Researcher: What surface does this antibody Fv cover on its target, a bacterial metal-binding protein?

Target: MVHGHEVLHMMEGNNYSTKEGLVQAIISKFGPDERFYTCSAEGMTAEELVDFLEVRGKFMPSGNEDFTVDTTKICNH

Starting Fv: VH: QVQLVQSGAEVKKPGASVKVSCKAFGYTFTKSLIHWVRQAPGQGLEWVGWINPDSGETKYAQKFQGRVTMTRDTSISTAYMELSRLRSDDTAVYYCARLTAYETPTTPTVWGQGTMVTVSS VL: DIQMTQSPSSVSASVGDRVTIACRASQDVSNYLNWYQQRPGKAPQLLIYAASKLASGVPSRFSGSGSGTDFTLTINSLQPEDFATYYCQQSFDAPLTFGGGTKLEIK

A model of the two together, with the target as the first chain:
Amino acid sequence: MVHGHEVLHMMEGNNYSTKEGLVQAIISKFGPDERFYTCSAEGMTAEELVDFLEVRGKFMPSGNEDFTVDTTKICNH
Amino acid sequence: QVQLVQSGAEVKKPGASVKVSCKAFGYTFTKSLIHWVRQAPGQGLEWVGWINPDSGETKYAQKFQGRVTMTRDTSISTAYMELSRLRSDDTAVYYCARLTAYETPTTPTVWGQGTMVTVSS
Amino acid sequence: DIQMTQSPSSVSASVGDRVTIACRASQDVSNYLNWYQQRPGKAPQLLIYAASKLASGVPSRFSGSGSGTDFTLTINSLQPEDFATYYCQQSFDAPLTFGGGTKLEIK
Repeated sequence: MVHGHEVLHMMEGNNYSTKEGLVQAIISKFGPDERFYTCSAEGMTAEELVDFLEVRGKFMPSGNEDFTVDTTKICNH
Repeated sequence: QVQLVQSGAEVKKPGASVKVSCKAFGYTFTKSLIHWVRQAPGQGLEWVGWINPDSGETKYAQKFQGRVTMTRDTSISTAYMELSRLRSDDTAVYYCARLTAYETPTTPTVWGQGTMVTVSS
Repeated sequence: DIQMTQSPSSVSASVGDRVTIACRASQDVSNYLNWYQQRPGKAPQLLIYAASKLASGVPSRFSGSGSGTDFTLTINSLQPEDFATYYCQQSFDAPLTFGGGTKLEIK
């Protein structure tokens, strides 16, 4: 079980063109059967985690219609 | 059968501490968070916090920060919640639970039977 | 903290009735909203997750709706076993918070 914070750290310094591309990067790094949790939610697939992080406002534009993590929104707790 | 079994009822005086246990059955203990939720008599549900049994990482509601300690012993698949400096408004049933945002056949929500903690002078 | 407000606090109904329970969040929680049923003397049990998805084994007479701040639990054709207290709970942000509960009593 992997904390969503580790996914935000994976995103640092990288750009993503689609949510689907981010999902594939998560699967590649952590495995296709991995489940994710945050401070308030658990049991998420990579797709569900990406949706959760988006609605929590964790992403920002990074140019050329790409996006990345908003490092000011990473919780250090 | 996925099950959480808690320790028995406790009666405590103000200022004391209580430690409630929660033993997991029927699943890999380290694969899921254990949440603690309490319910005062005739009242609603209040989240206390969670522990990740794999890492020992915890998250506590601010109201309990500094008074609650959650621990686990992975060798016996057991989580613990200790609440210190008890006062009468800590009287409640304390539940341990697996809570999920997304239920699947392999990740069902499960609650322990509850442990009544009574704090009286 | 996200405050969850349920209404009504209690309702009296007869077997076969349709009952609707409301839950309002103090801020947008998207669809990260669960409903629980608690029978007297028992632990809560999950009914609905992600605002509208039925938990395993829950009868289809239960349904959930809503997104954002306003949510509804509906019980169609009330059965004797449905007399219990119902709680909503958000999982959008910590601390996890519950509504105050709605007690459903037999008329």

Modeller: It covers the loop from Y37 to M44, the neighbouring helix from E48 to R56, and the N-terminal M1. Binder residues carry VH or VL, target residues have no prefix, and numbering is sequential along each chain. All structures and binding outcomes here are computed predictions, not assay results.

Researcher: VH S55, in CDR-H2, has no steady target contact. Could VH S55→N boost affinity?

Modeller: No, predicted binding stays level. The asparagine only grazes Y37, apparently too lightly to matter. The starting design remains the parent, the best so far, against which each variant is judged.

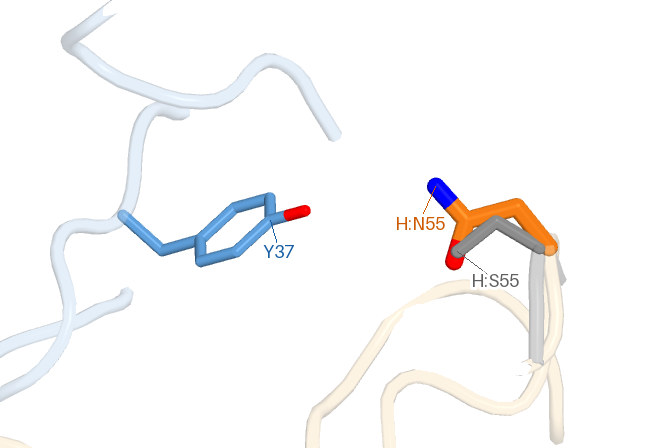
VH S55→N beside target Y37, with the old side chain gray, the new one orange and target residues blue. In every panel, a dashed line is a polar contact in that particular model; the text goes by what most predictions agree on, which may be fewer bonds.

Researcher: VH E57 in CDR-H2 hydrogen-bonds to Y37. VL Y32 in CDR-L1 rests against F52 and V55 and hydrogen-bonds to the F52 backbone. Will VH E57→H/VL Y32→V let the binder engage more strongly?

Modeller: No, less strongly, by prediction. No reliable pose emerges, so the new contacts are unknown, and either change could be responsible.

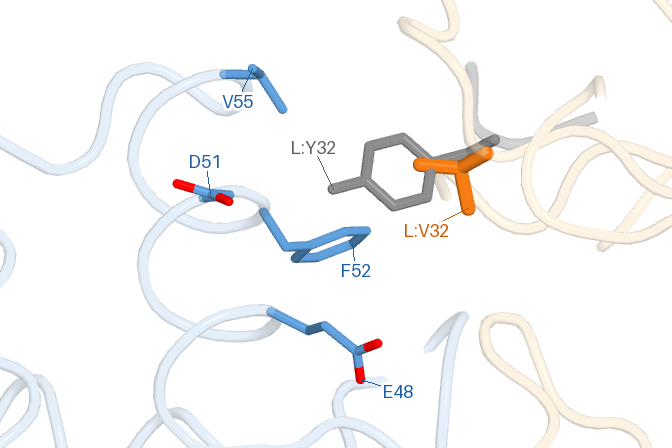
VL Y32→V with target E48, D51, F52 and V55.

Researcher: VH Y102 in CDR-H3 lies against M44 and E48, while the backbone of VL S91 in CDR-L3 hydrogen-bonds to S40. What is predicted for VH Y102→F/VL S91→N?

Modeller: Improvement. This variant becomes the parent. Both new residues keep the old contacts, which leaves the gain unexplained. A less polar ring may suit M44, but neither change is tested alone.

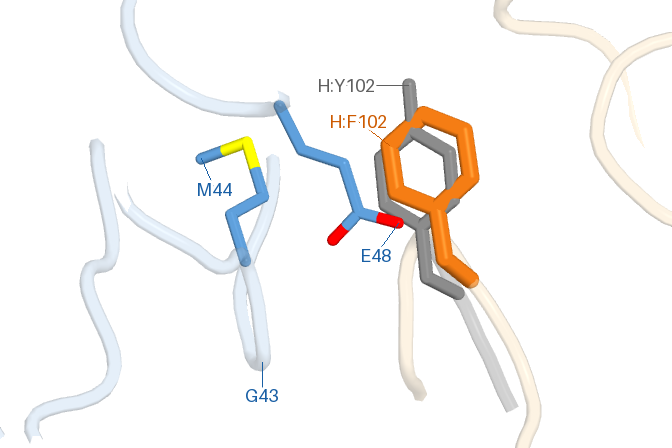
VH Y102→F with target G43, M44 and E48.

Researcher: VH L33 in CDR-H1 nestles against M1, Y37 and E42, its backbone hydrogen-bonding to E42. VL S30 in CDR-L1 touches V55. Does VH L33→D/VL S30→I impair binding?

Modeller: Yes, predicted binding is severely impaired, with no dependable pose. A carboxylate beside E42 could be repelled, though the isoleucine may contribute too.

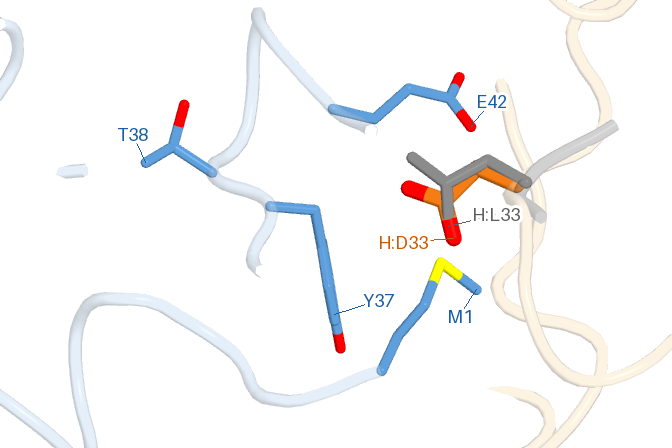
VH L33→D laid onto the parent's pose, with target M1, Y37, T38 and E42.

Researcher: VH E103 in CDR-H3 makes no lasting contact. Could VH E103→Q boost binding?

Modeller: No, binding is expected to stay level. Glutamine brushes E48, and the backbone hydrogen bond between VH A101 and E42 disappears. That loss may offset any benefit of removing a negative charge near E48.

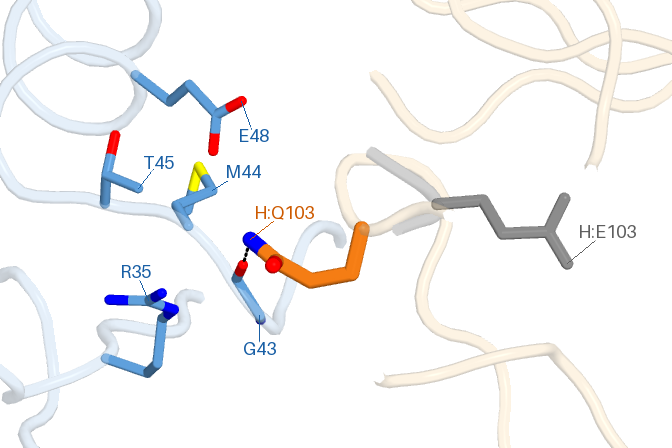
VH E103→Q with target R35, G43, M44, T45 and E48.

Researcher: VL Y32 meets F52 and V55 and bonds to the F52 backbone. Will VL Y32→F strengthen engagement?

Modeller: No, the modelled binder engages less strongly. Phenylalanine sits against A41 and F52, without the hydrogen bond or the V55 contact. The hydroxyl probably helps seat the ring on the helix, and the earlier valine lacks it too.

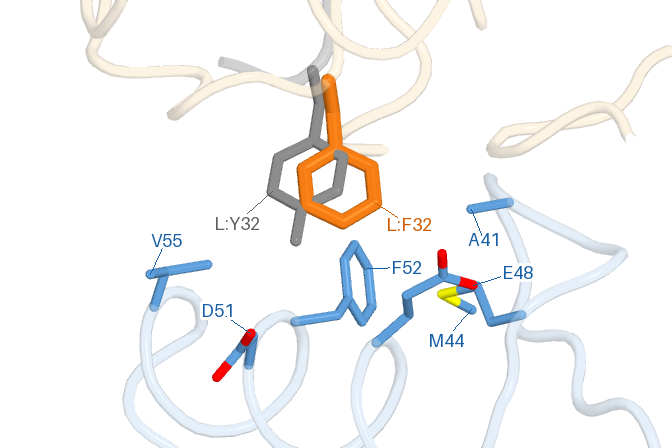
VL Y32→F with target A41, M44, E48, D51, F52 and V55.

Researcher: In CDR-H2, VH W50 covers Y37 and C39 and hydrogen-bonds to the C39 backbone, while VH K59 skims C39. How would you sum up VH W50→I/VH K59→Y?

Modeller: A large predicted decline, with no trustworthy pose. Isoleucine has neither tryptophan's broad ring nor its side-chain hydrogen-bond donor, a plausible cause that cannot be separated from the tyrosine's effect.

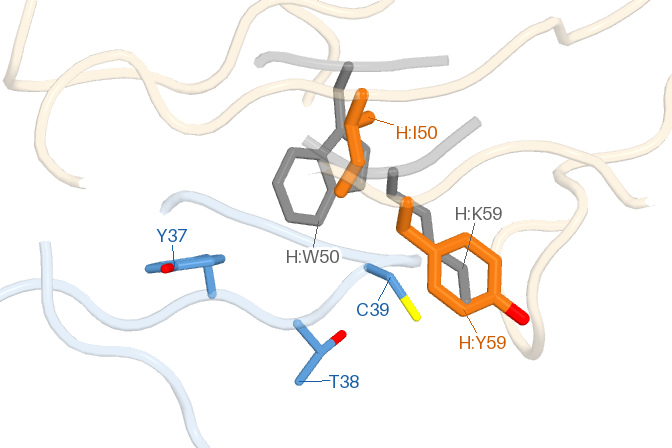
VH W50→I/VH K59→Y with target Y37, T38 and C39.

Researcher: VH L33 and VH W50 both lean on Y37, the leucine also reaching M1 and E42, the tryptophan C39. Does VH L33→N/VH W50→M impair binding?

Modeller: Yes, computed binding is impaired. Asparagine keeps the Y37 and E42 contacts and adds hydrogen bonds to E42 and the T38 backbone, but leaves M1. Methionine retains only packing against C39.

Elsewhere, VH K59 meets C39, VH T107 meets M1, and VH F102 bonds backbone to backbone with E42. However, VH E57 loses its bond to Y37, VL D93 its bond to S40, and VL A94 its contact with C39. The new polar contacts apparently cannot make up for the original fit.

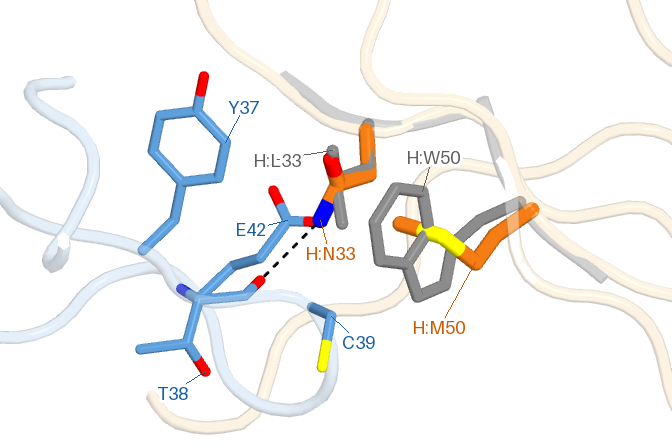
VH L33→N/VH W50→M with target Y37, T38, C39 and E42, the parent laid onto the variant's pose.

Researcher: VL A94 in CDR-L3 sits against C39. Could VL A94→L boost affinity?

Modeller: No, predicted binding falls sharply. Leucine reaches both C39 and S40, but VH W50 no longer rests on Y37, and the VL D93 backbone loses its bond to S40. The extra bulk probably pushes its neighbours out of place.

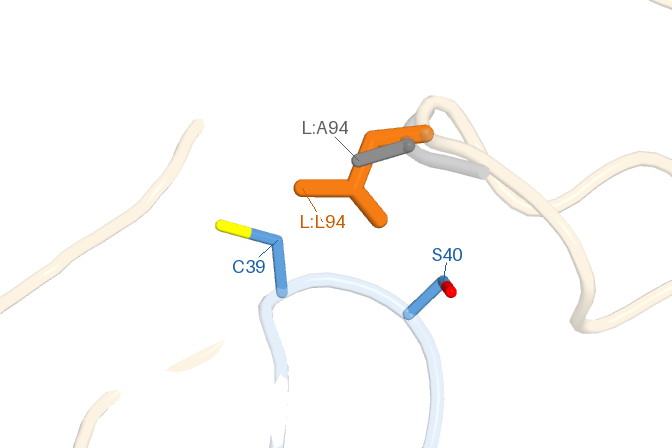
VL A94→L with target C39 and S40.

Researcher: VH H35 in CDR-H1 hydrogen-bonds to E42, and VH W50 holds Y37 and C39. Will VH H35→K/VH W50→Y engage the target more strongly?

Modeller: No, far less strongly in the prediction, and the pose is uncertain. Lysine complements E42 in charge and tyrosine is still aromatic, so exact geometry may matter at one or both positions.

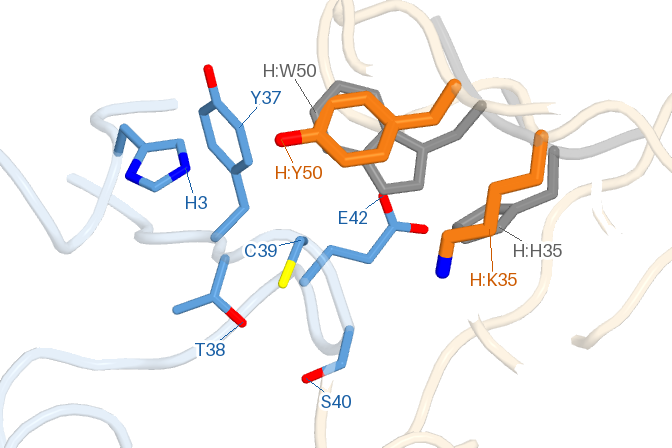
VH H35→K/VH W50→Y with target H3, Y37, T38, C39, S40 and E42.

Researcher: In the parent, VH T100 in CDR-H3 only brushes E42 and G43. What is the predicted effect of VH T100→R?

Modeller: None. Arginine brushes the same residues and forms no salt bridge, so its charge seems to go unused.

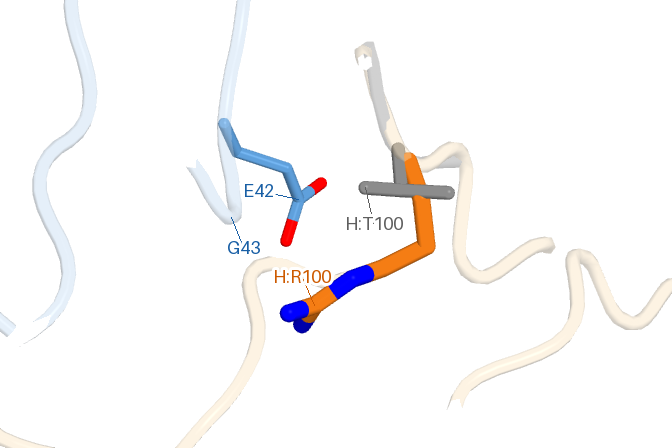
VH T100→R with target E42 and G43.

Researcher: VH T30 in CDR-H1 grazes M1, as VH K59 does C39. Does VH T30→S/VH K59→H impair binding?

Modeller: No, predicted binding is left intact, and the parent stays. Both contacts remain glancing, suggesting these positions contribute little.

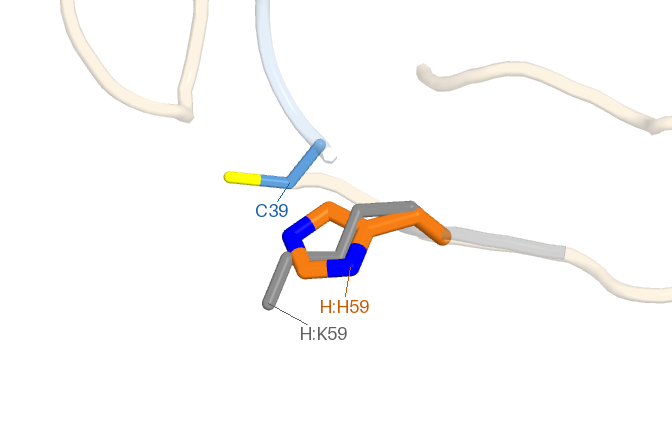
VH K59→H with target C39.

Researcher: VH L33 lies among M1, Y37 and the acidic E42. Could VH L33→K boost binding?

Modeller: No, it is expected to reduce binding greatly, and no pose is convincing. Burying a charge here probably costs more than attraction to E42 returns.

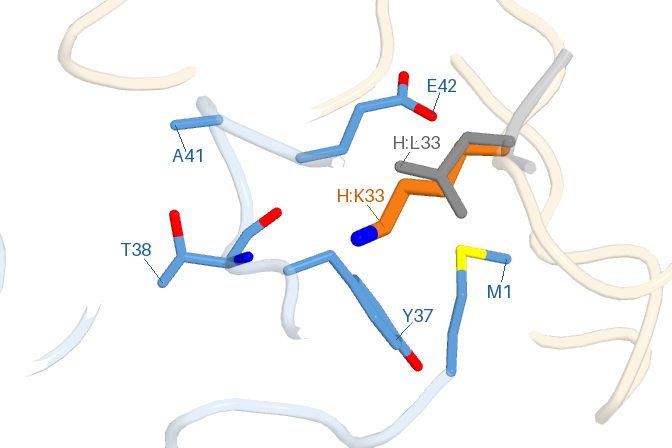
VH L33→K laid onto the parent's pose, with target M1, Y37, T38, A41 and E42.

Researcher: Against those same neighbours, will VH L33→H give stronger engagement?

Modeller: No, computed engagement is weaker, although histidine keeps those neighbours and its side chain hydrogen-bonds to E42. The backbone bond to E42 is gone. Together with the aspartate, asparagine and lysine variants, this suggests the site prefers leucine's shape and nonpolar surface.

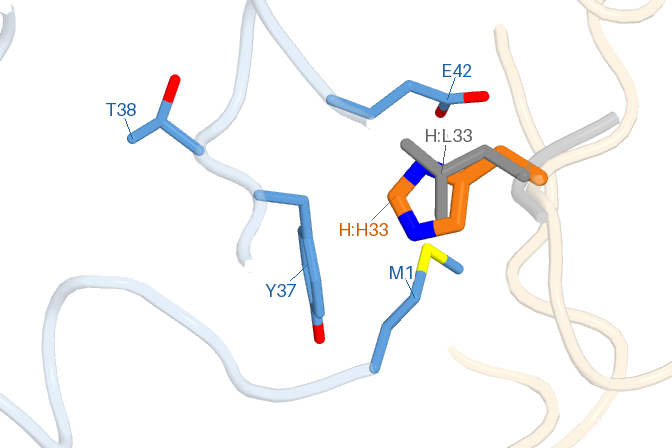
VH L33→H with target M1, Y37, T38 and E42.

Researcher: VH T100 has only its light touch on E42 and G43. What is the short verdict on VH T100→V?

Modeller: A large predicted improvement, making this the parent. Valine merely grazes E42, so contacts don't explain it. Swapping a hydroxyl for a methyl keeps the branched shape and may help CDR-H3 settle in a way that long, charged arginine does not.

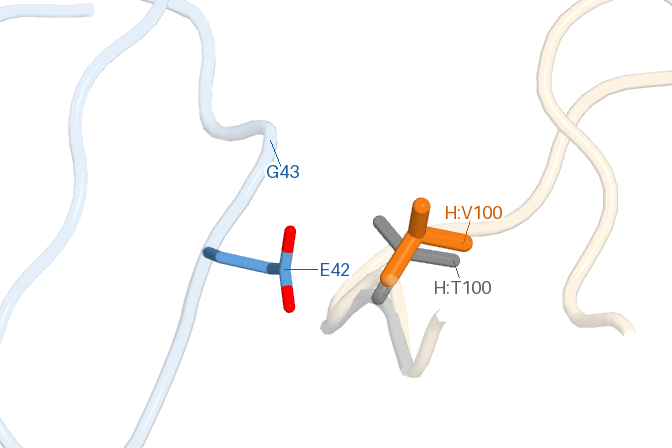
VH T100→V with target E42 and G43.

Researcher: VH T107 in CDR-H3 has no stable target contact. Does VH T107→N impair binding?

Modeller: No, it improves predicted binding and is kept. Asparagine lightly touches R35 and G43, and VH S32 regains a hydrogen bond to E42 seen in the starting design. The benefit may therefore be indirect.

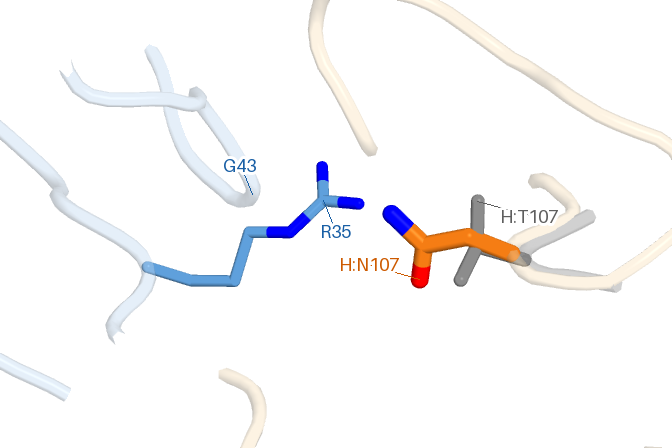
VH T107→N with target R35 and G43.

Researcher: Which design is best overall?

Modeller: The one carrying VH T100→V/VH Y102→F/VH T107→N/VL S91→N. It is predicted to bind far better than the start, and its interface is modelled with confidence.

Final Fv: VH: QVQLVQSGAEVKKPGASVKVSCKAFGYTFTKSLIHWVRQAPGQGLEWVGWINPDSGETKYAQKFQGRVTMTRDTSISTAYMELSRLRSDDTAVYYCARLVAFETPTNPTVWGQGTMVTVSS VL: DIQMTQSPSSVSASVGDRVTIACRASQDVSNYLNWYQQRPGKAPQLLIYAASKLASGVPSRFSGSGSGTDFTLTINSLQPEDFATYYCQQNFDAPLTFGGGTKLEIK

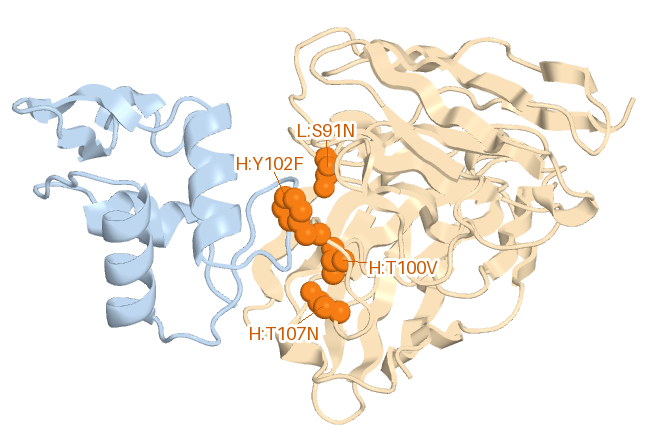
The whole final complex, target pale blue and binder pale orange, with side chains that differ from the start as orange spheres.

Researcher: What does this target want from a binder?

Modeller: The predictions favor a close fit around its loop. E42 takes hydrogen bonds from VH S32, VH H35 and the binder's backbone, beside a nonpolar VH L33. Y37 and C39 suit the broad ring of VH W50, with polar VH N52 and VH E57 bonding to Y37. The CDR-L3 backbone holds S40, and VL A94 is best kept small.

Toward the helix, they favor aromatics: VH F102 on M44 and E48, VL F92 on V55 and R56, and VL Y32 on F52 and V55. Tyrosine is preferred there, although its hydrogen bond is absent from the final model. Acidic VL D93 pairs with R56. At the fringe, they favor valine at VH 100 and asparagine at VH 107, despite scant contact.

They disfavor polar or charged replacements for VH L33 and bulk at VL A94. Every variant replacing VH W50 also fares worse, though always alongside another change. Added contacts seem a poor trade when they disturb the existing fit.